Q: The target is S-adenosylmethionine decarboxylase proenzyme from Weeksellaceae.

Target sequence: MNPLSSKGLHILLTLETESEDLLLDSKGFLMFTEEILKTREVEIVGVTNHIFENNSFTSAVILKESHLCIHTWPEFKQLTFDVFLCNYTQDNTEKVEQIADEVVQYFKANTIQKHKIYR

Starting nanobody, numbered sequentially along the chain: EVQLVESGGGLVQPGRSLTLSCAASGFTVEDYVMGWYRQAPGKQRELVAAIGKHFLVYIDSVRGRFTISRDNAKNSIYLQMNSLRPEDTALYYCARKDYTVGLITSTEYWGQGTQVTVSS

In silico complex, binder last:
Amino acid sequence: MNPLSSKGLHILLTLETESEDLLLDSKGFLMFTEEILKTREVEIVGVTNHIFENNSFTSAVILKESHLCIHTWPEFKQLTFDVFLCNYTQDNTEKVEQIADEVVQYFKANTIQKHKIYR
Amino acid sequence: EVQLVESGGGLVQPGRSLTLSCAASGFTVEDYVMGWYRQAPGKQRELVAAIGKHFLVYIDSVRGRFTISRDNAKNSIYLQMNSLRPEDTALYYCARKDYTVGLITSTEYWGQGTQVTVSS
């Protein structure tokens, strides 16, 4: 195999939200994630999810072409999120941006920090 | 017993609108992620739109033209289809999506479908 590039867009977000119930609902987030990925033909190949004592959660979603991760902080009404798709077979830059935008909309969030890194 | 009954399909000219309905029984639609799928001749069934408790999702080709909605009192979901195009021609299915926490795949329970044909 001689791929064109393993580099891709990695978006990292720190978000704040008043929708506190969403920060405690890992199942809801994972169902939402499956749907936004399915509409963009991004294949999930694995999921790990952990719920903490205060009902916050962290999830790692393994994708055919990389990953996305979330960690919620209900005590601060915040979450961190990142999504990375490599450009191995096609340019996934727009998909990464769209997925990040969907997550901001899902949480009805204000963006505190956003970093875009090509790696 | 889970049942999904689609209605509202038909033959329409390009640019016109249709509303599809899906009446559900045997479960409460608000408790599930529900979706509309379509299958054009010779193609695989594809997701068109989905509605969950806190989200709406659309494929790019219908975004801005189609609207999925839920009426909990009637235990039904709808697909408002505006600005229809010939490529929207397909058999449209209502689906309940069943998720298991910790698994990556949903399974679907399907209705029988309603035909939408967009032709001059």
């Amino acid at each position: 195999m001689n791929p064109l590039s393993s580099k891709g867009l990695h978006i990292l977000l720190t978000l704040e939200t008043e929708s506190e119930d969403l920060l405690l609902d890992s199942k809801g987030f994972l169902m939402f994630t499956e749907e936004i990925l399915k509409t963009r033909e991004v294949e999930i190949v694995g999921v790990t999810n952990h719920i903490f004592e205060n009902n916050s959660f962290t999830s790692a979603v393994i994708l055919k072409e990389s990953h996305l991760c979330i960690h919620t902080w209900p005590e601060f009404k915040q979450l961190t999120f990142d999504v990375f798709l490599c450009n191995y077979t096609q340019d996934n830059t727009e998909k990464v941006e769209q997925i990040a935008d969907e997550v901001v909309q899902y949480f009805k969030a204000n963006t505190i920090q956003k970093h875009k890194i090509y790696r | 017993e889970v049942q999904l009954v689609e209605s509202g399909g038909g033959l329409v000219q390009p640019g016109r609108s249709l509303t599809l309905s899906c009446a559900a029984s045997g479960f409460t639609v608000e408790d599930y992620v529900m979706g509309w799928y379509r299958q054009a001749p010779g193609k695989q069934r594809e997701l068109v739109a989905a509605i969950g408790k806190h989200f709406l999702v659309y494929i790019d080709s219908v975004r801005g033209r189609f609207t999925i909605s839920r009426d909990n009192a009637k235990n039904s979901i709808y697909l408002q289809m505006n600005s229809l195009r010939p490529e929207d021609t397909a058999l449209y299915y209502c689906a309940r999506k069943d998720y298991t926490v910790g698994l990556i795949t949903s399974t679907e329970y399907w209705g029988q479908g309603t035909q939408v044909t967009v032709s001059s």

A: All structures and binding effects here are computed estimates, which only experiments could confirm.

Q: What does V33Y do in the binder's CDR1?

A: Predicted binding is much weaker. Val33 rests against Met31 and Glu35 on a target helix, and with tyrosine there is no reliable bound arrangement. The ring may be too large for the space. The starting design remains the template.

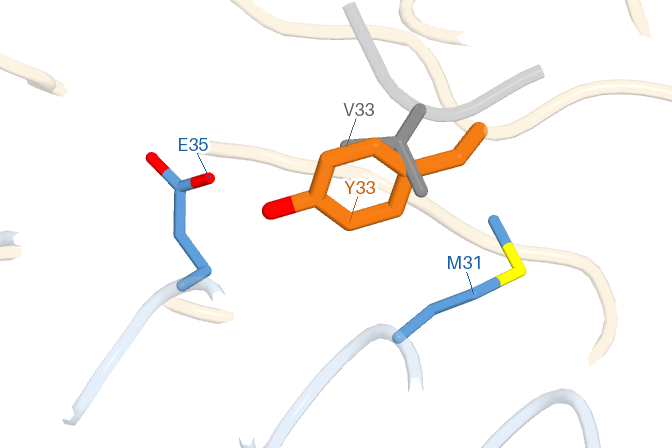
V33Y beside target Met31 and Glu35, with the old side chain gray, the new one orange and target residues blue. Only one of the repeated predictions is pictured each time, with dashes for its possible hydrogen bonds; the text counts only contacts that most of the models share.

Q: How about V57W in CDR2, together with Y99V and V101Q in CDR3?

A: This combination is predicted to be very harmful. In the template, binder Val57 touches target Glu35 and Thr39, while Tyr99 lies against target Met31 and Glu34 and hydrogen-bonds to Glu35. Binder Val101 has no stable contact. The variant cannot be placed with confidence, and the loss cannot be assigned to one mutation.

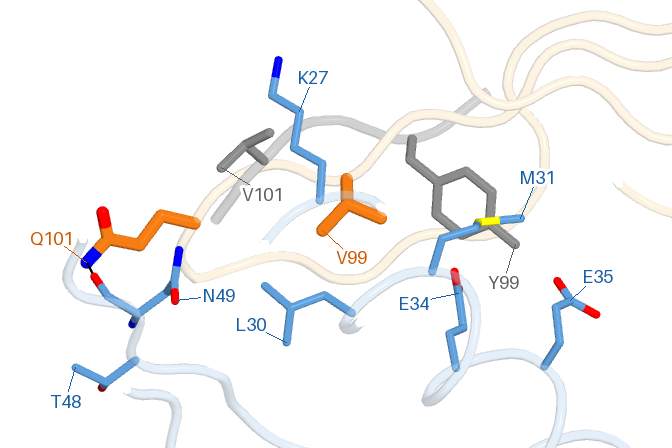
Y99V and V101Q, with target residues including Met31, Glu34 and Glu35.

Q: What happens with F55H in CDR2?

A: It makes predicted binding far weaker. Binder Phe55 nestles among target Met31, Phe32, Glu35 and Tyr106, whereas the histidine variant has no dependable pose. A smaller, more polar ring probably suits this largely hydrophobic patch poorly.

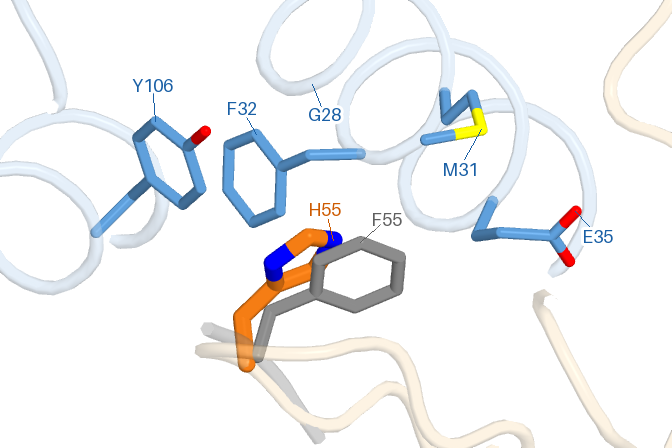
F55H laid onto the earlier design's pose, with target Met31, Phe32, Glu35 and Tyr106.

Q: And K97Y in CDR3?

A: Predicted binding is much weaker here too. Binder Lys97 lies along target Glu35 and forms a salt bridge with it, although it also sits near the positive target Lys38. Tyrosine removes the charge, and no convincing complex emerges. The salt bridge may be worth more than the repulsion costs, or the ring may not fit.

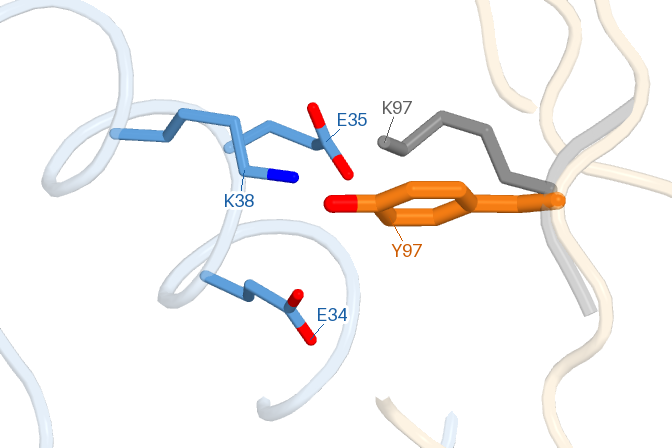
K97Y laid onto the earlier design's pose, with target Glu34, Glu35 and Lys38.

Q: What is the effect of H54L in CDR2?

A: It is predicted to be very harmful. Binder His54 touches target Leu22, so leucine might seem a natural partner, yet the variant finds no reliable placement. That contact does not explain the loss.

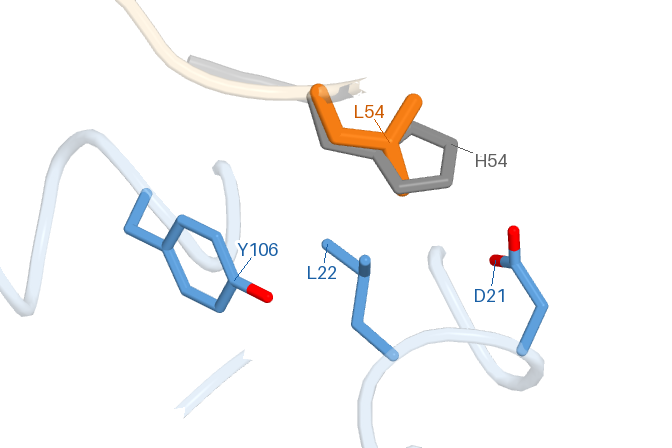
H54L laid onto the earlier design's pose, with target Asp21, Leu22 and Tyr106.

Q: How does Y99V fare by itself?

A: Predicted binding is weaker, and the pose is uncertain. Valine lacks both the ring that covers target Met31 and Glu34 and the hydroxyl available to Glu35, which plausibly accounts for the drop.

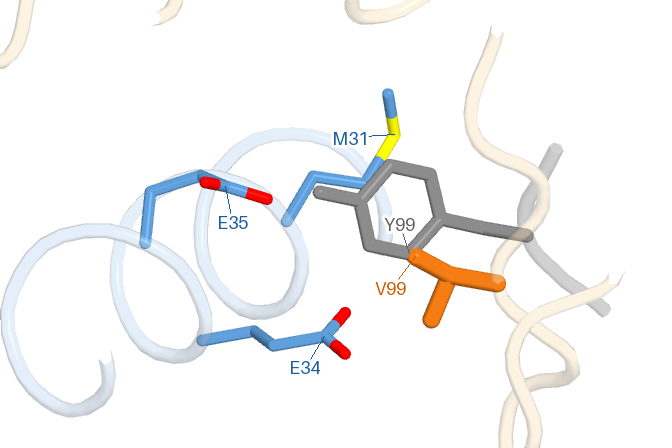
Y99V with target Met31, Glu34 and Glu35.

Q: What about G102D, I104V and T105R, all in CDR3?

A: Together they give stronger predicted binding, and this variant becomes the template. Binder Val104 keeps isoleucine's contacts with target Ile44 and Val47 and adds Gly46. Asp102 grazes target Val47, where glycine had no steady partner, and Arg105 only brushes target Glu34, as threonine did.

Elsewhere, binder Val57 gains contact with target Phe32, Leu103 meets target Lys27, and Ser106 hydrogen-bonds to target Lys38. The loop may settle more snugly, but no mutation can be credited individually.

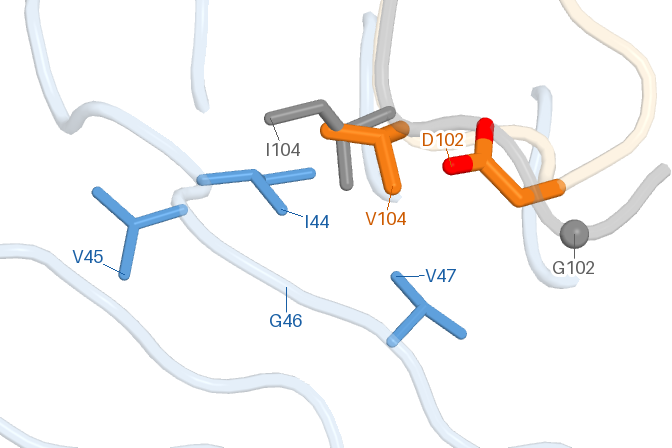
I104V and G102D with target Ile44, Val45, Gly46 and Val47.

Q: What does Y99E do on this template?

A: The mutation is predicted to be harmful. Glutamate gives up tyrosine's contacts with target Met31, Glu34 and Glu35 and only skims Lys27. Binder Val57 and Leu103 lose their new contacts, although Tyr37 gains a hydrogen bond to target Lys38. The two target glutamates probably repel another negative charge.

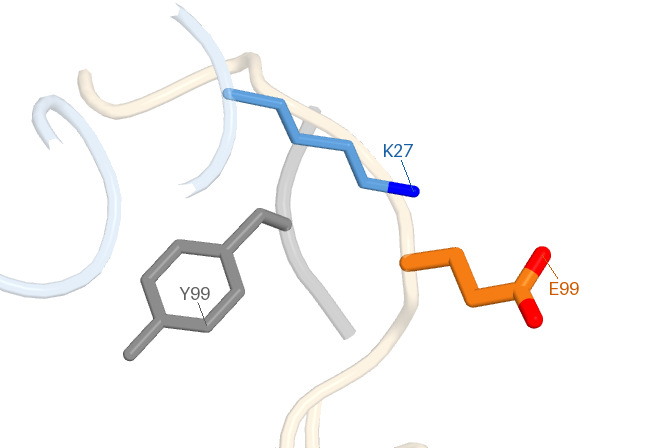
Y99E with target Lys27, the old binder laid onto the new pose.

Q: And Y58T in CDR2?

A: Predicted binding is weaker. Either side chain makes only marginal contact with target Thr39, but the hydrogen bond from binder Ser106 to target Lys38 disappears. The effect may be indirect, with Tyr58 supporting the shape of the binding face.

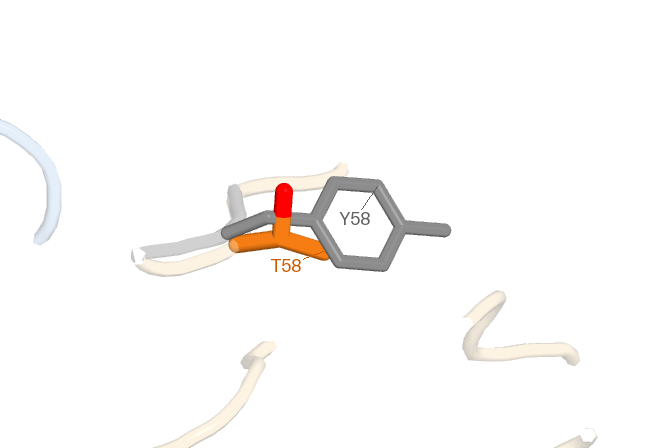
Y58T, with no target residue close enough to be drawn.

Q: What comes of V101E in CDR3?

A: It is predicted to be helpful and joins the template. Neither valine nor glutamate holds a steady target contact here, and binder Tyr99 even loses its packing against target Glu34. The contacts leave this gain unexplained.

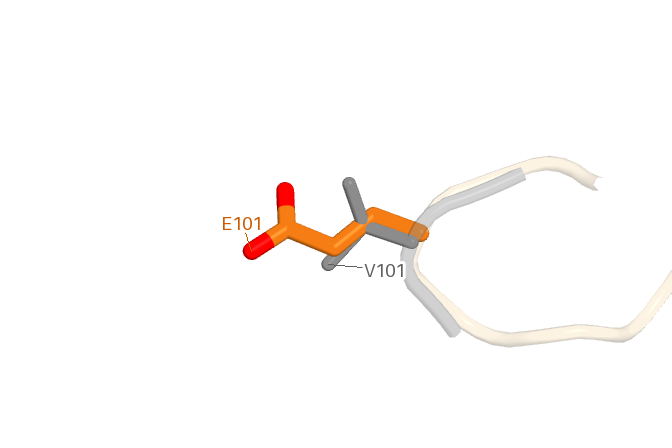
V101E, with no target residue near enough to show.

Q: How about I59Y in CDR2, with D102S and E108Q in CDR3?

A: Predicted binding becomes much weaker. Binder Tyr59 touches target Thr39 as isoleucine did, and position 102 still grazes target Val47. The clearest change is that Gln108 cannot keep glutamate's salt bridge to target Lys38. That is a likely contributor, despite some added packing elsewhere, but this variant does not isolate it.

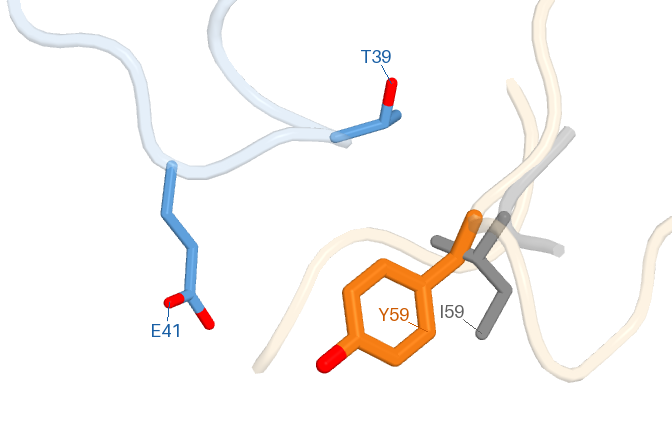
I59Y with target Thr39 and Glu41.

Q: What does A50H do in CDR2?

A: It is predicted to be very harmful. Like alanine, histidine sits against target Glu35, and it adds a hydrogen bond. However, binder Lys97 loses its packing on that glutamate, and framework Leu47 shifts from target Lys38 to Thr39. The larger side chain may crowd its neighbours at a cost that the new bond does not repay.

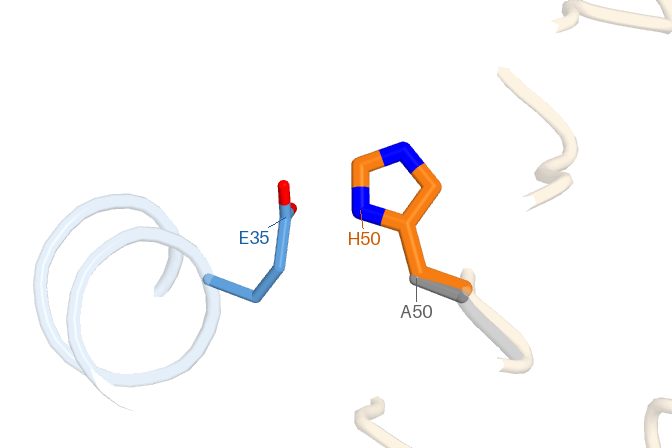
A50H with target Glu35.

Q: What about H54N and L56I in CDR2, plus L103G in CDR3?

A: Predicted binding is stronger, so all three enter the template. Binder Asn54 preserves the contact with target Leu22, and position 56 still has no stable partner. Leu103 had rested on target Lys27 and Leu30, whereas Gly103 forms a backbone-to-backbone hydrogen bond with target Met31. Binder Val104 also trades target Gly46 for Leu30. Glycine may let the loop approach the helix more closely, though the three effects cannot be separated.

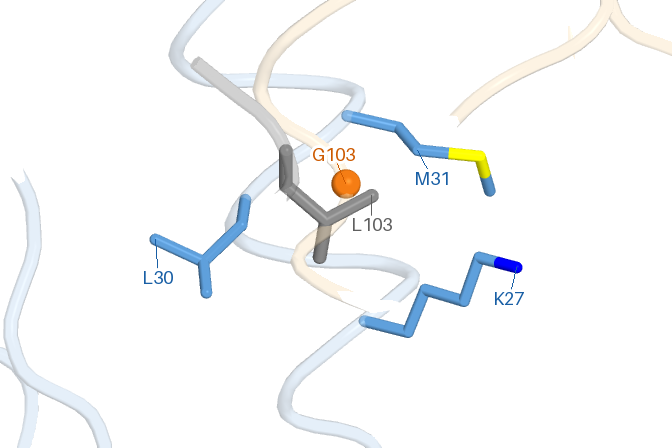
L103G with target Lys27, Leu30 and Met31.

Q: How does the combination of F55V, K97Y and V104Y fare?

A: Its predicted binding is far weaker, with no trustworthy pose. It replaces the binder's ring at target Phe32 and Tyr106, removes the charge paired with target Glu35, and adds bulk where valine fits against target Leu30, Ile44 and Val47. K97Y alone is predicted to be very harmful in the starting design, but each mutation's share here is unknown.

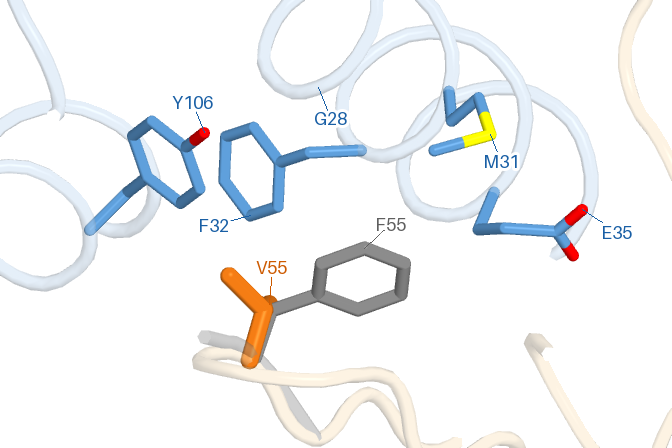
F55V laid onto the earlier design's pose, with target Met31, Phe32, Glu35 and Tyr106.

Q: What does Y99E do in the current CDR3 loop?

A: Here it is predicted to be very harmful. Glutamate lies against target Lys27, abandoning tyrosine's packing on Met31 and hydrogen bond to Glu35. The backbone bond from binder Gly103 to target Met31 also goes, as does the contact of Val104 with target Leu30. New hydrogen bonds elsewhere apparently do not compensate.

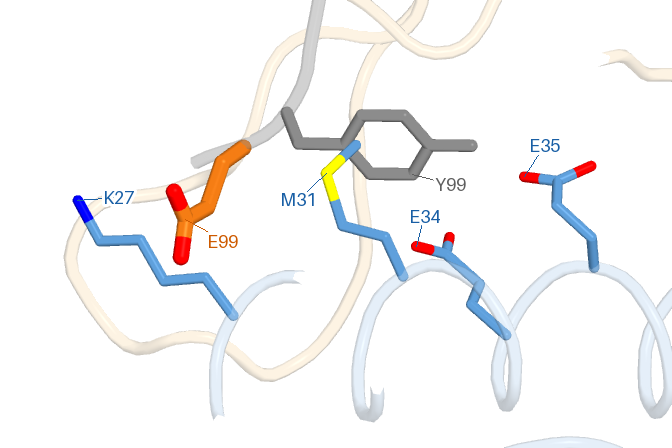
Y99E with target Lys27, Met31, Glu34 and Glu35.

Q: And Y99S?

A: Serine also leaves predicted binding much weaker. It still touches target Met31 but makes no hydrogen bond to Glu35. Binder Phe55 and Gly103 lose their links to target Met31, and framework Arg63 loses a salt bridge to target Glu102. Since valine, glutamate and serine all fall short, position 99 probably needs tyrosine's combination of reach, ring surface and hydroxyl.

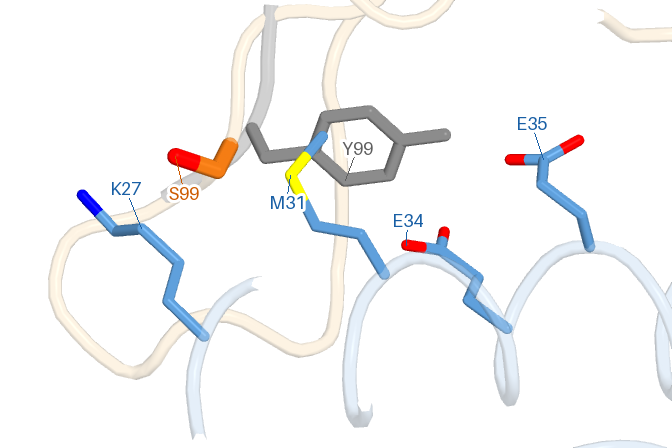
Y99S with target Lys27, Met31, Glu34 and Glu35.

Q: What happens with T100G in CDR3?

A: Predicted binding is stronger, and the variant becomes the template. Both residues only skim target Lys27, so the gains lie further along the loop. Binder Val104 now touches target Glu34, and the backbones of Arg105 and Ser106 hydrogen-bond to that same glutamate. Glycine's flexibility may allow the loop to wrap around it.

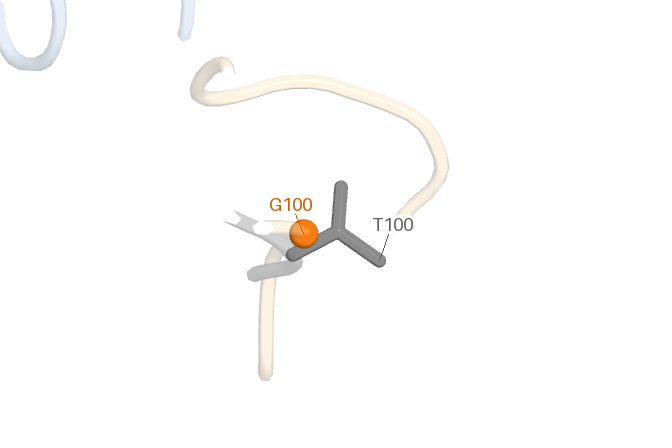
T100G, with no target residue close enough to appear.

Q: What about S106Q in CDR3?

A: That mutation is predicted to be harmful. Binder Ser106 hydrogen-bonds to target Glu34 and Lys38 and adds a backbone bond to Glu34, while glutamine keeps only a side-chain bond to Glu34. The binder also loses the Arg105 backbone bond, the Glu108 salt bridge and the Val104 contact with target Leu30, though Tyr99 gains a backbone bond to target Lys27. The longer side chain probably displaces a closely fitted loop.

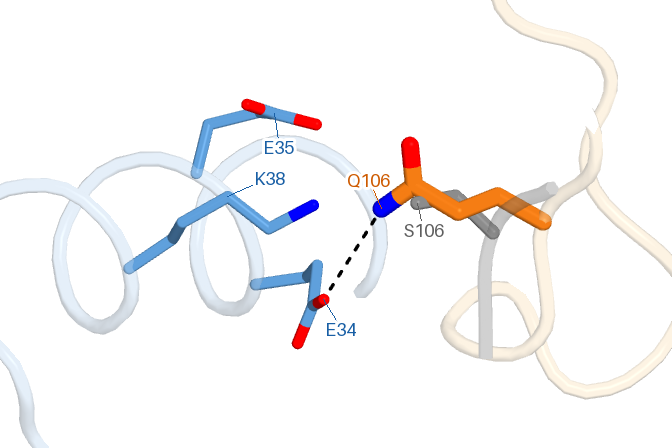
S106Q with target Glu34, Glu35 and Lys38.

Q: Which design is best overall?

A: It is the template carrying H54N, L56I, T100G, V101E, G102D, L103G, I104V and T105R. Its predicted binding is far stronger than the starting design's, and its interface is modelled with confidence.

Its sequence is: EVQLVESGGGLVQPGRSLTLSCAASGFTVEDYVMGWYRQAPGKQRELVAAIGKNFIVYIDSVRGRFTISRDNAKNSIYLQMNSLRPEDTALYYCARKDYGEDGVRSTEYWGQGTQVTVSS

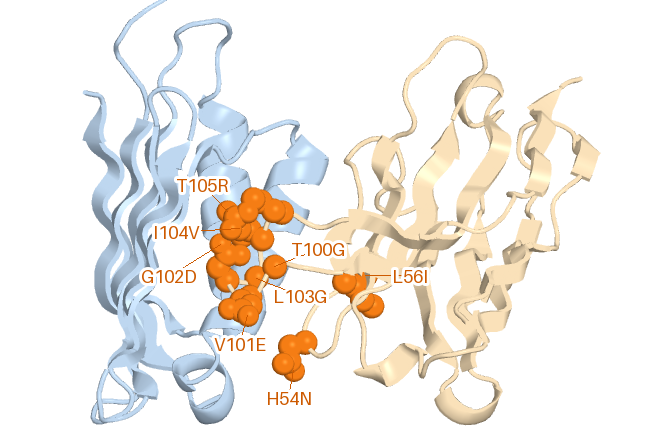
The whole final complex, with the target pale blue, the binder pale orange and side chains that differ from the start as orange spheres.

Q: So what does this target want from a binder?

A: The predictions favor a close fit along the target helix bearing Met31, Glu34, Glu35 and Lys38. Two binder aromatics appear central: Phe55 in the hydrophobic patch of target Met31, Phe32 and Tyr106, and Tyr99, covering target Met31 while bonding to Glu35. Complementary charges accompany them, with binder Lys97 facing target Glu35 and binder Glu108 facing target Lys38.

In CDR3, the favored design has glycines at 100 and 103, which seem to permit backbone hydrogen bonds to the helix. A compact hydrophobic Val104 meets target Leu30, Ile44 and Val47, and a small polar Ser106 links target Glu34 and Lys38.

The predictions argue against large rings at binder positions 33 and 50, leucine at 54, threonine at 58 and glutamine at 106. They also disfavor replacing either central aromatic or giving up either of those salt bridges.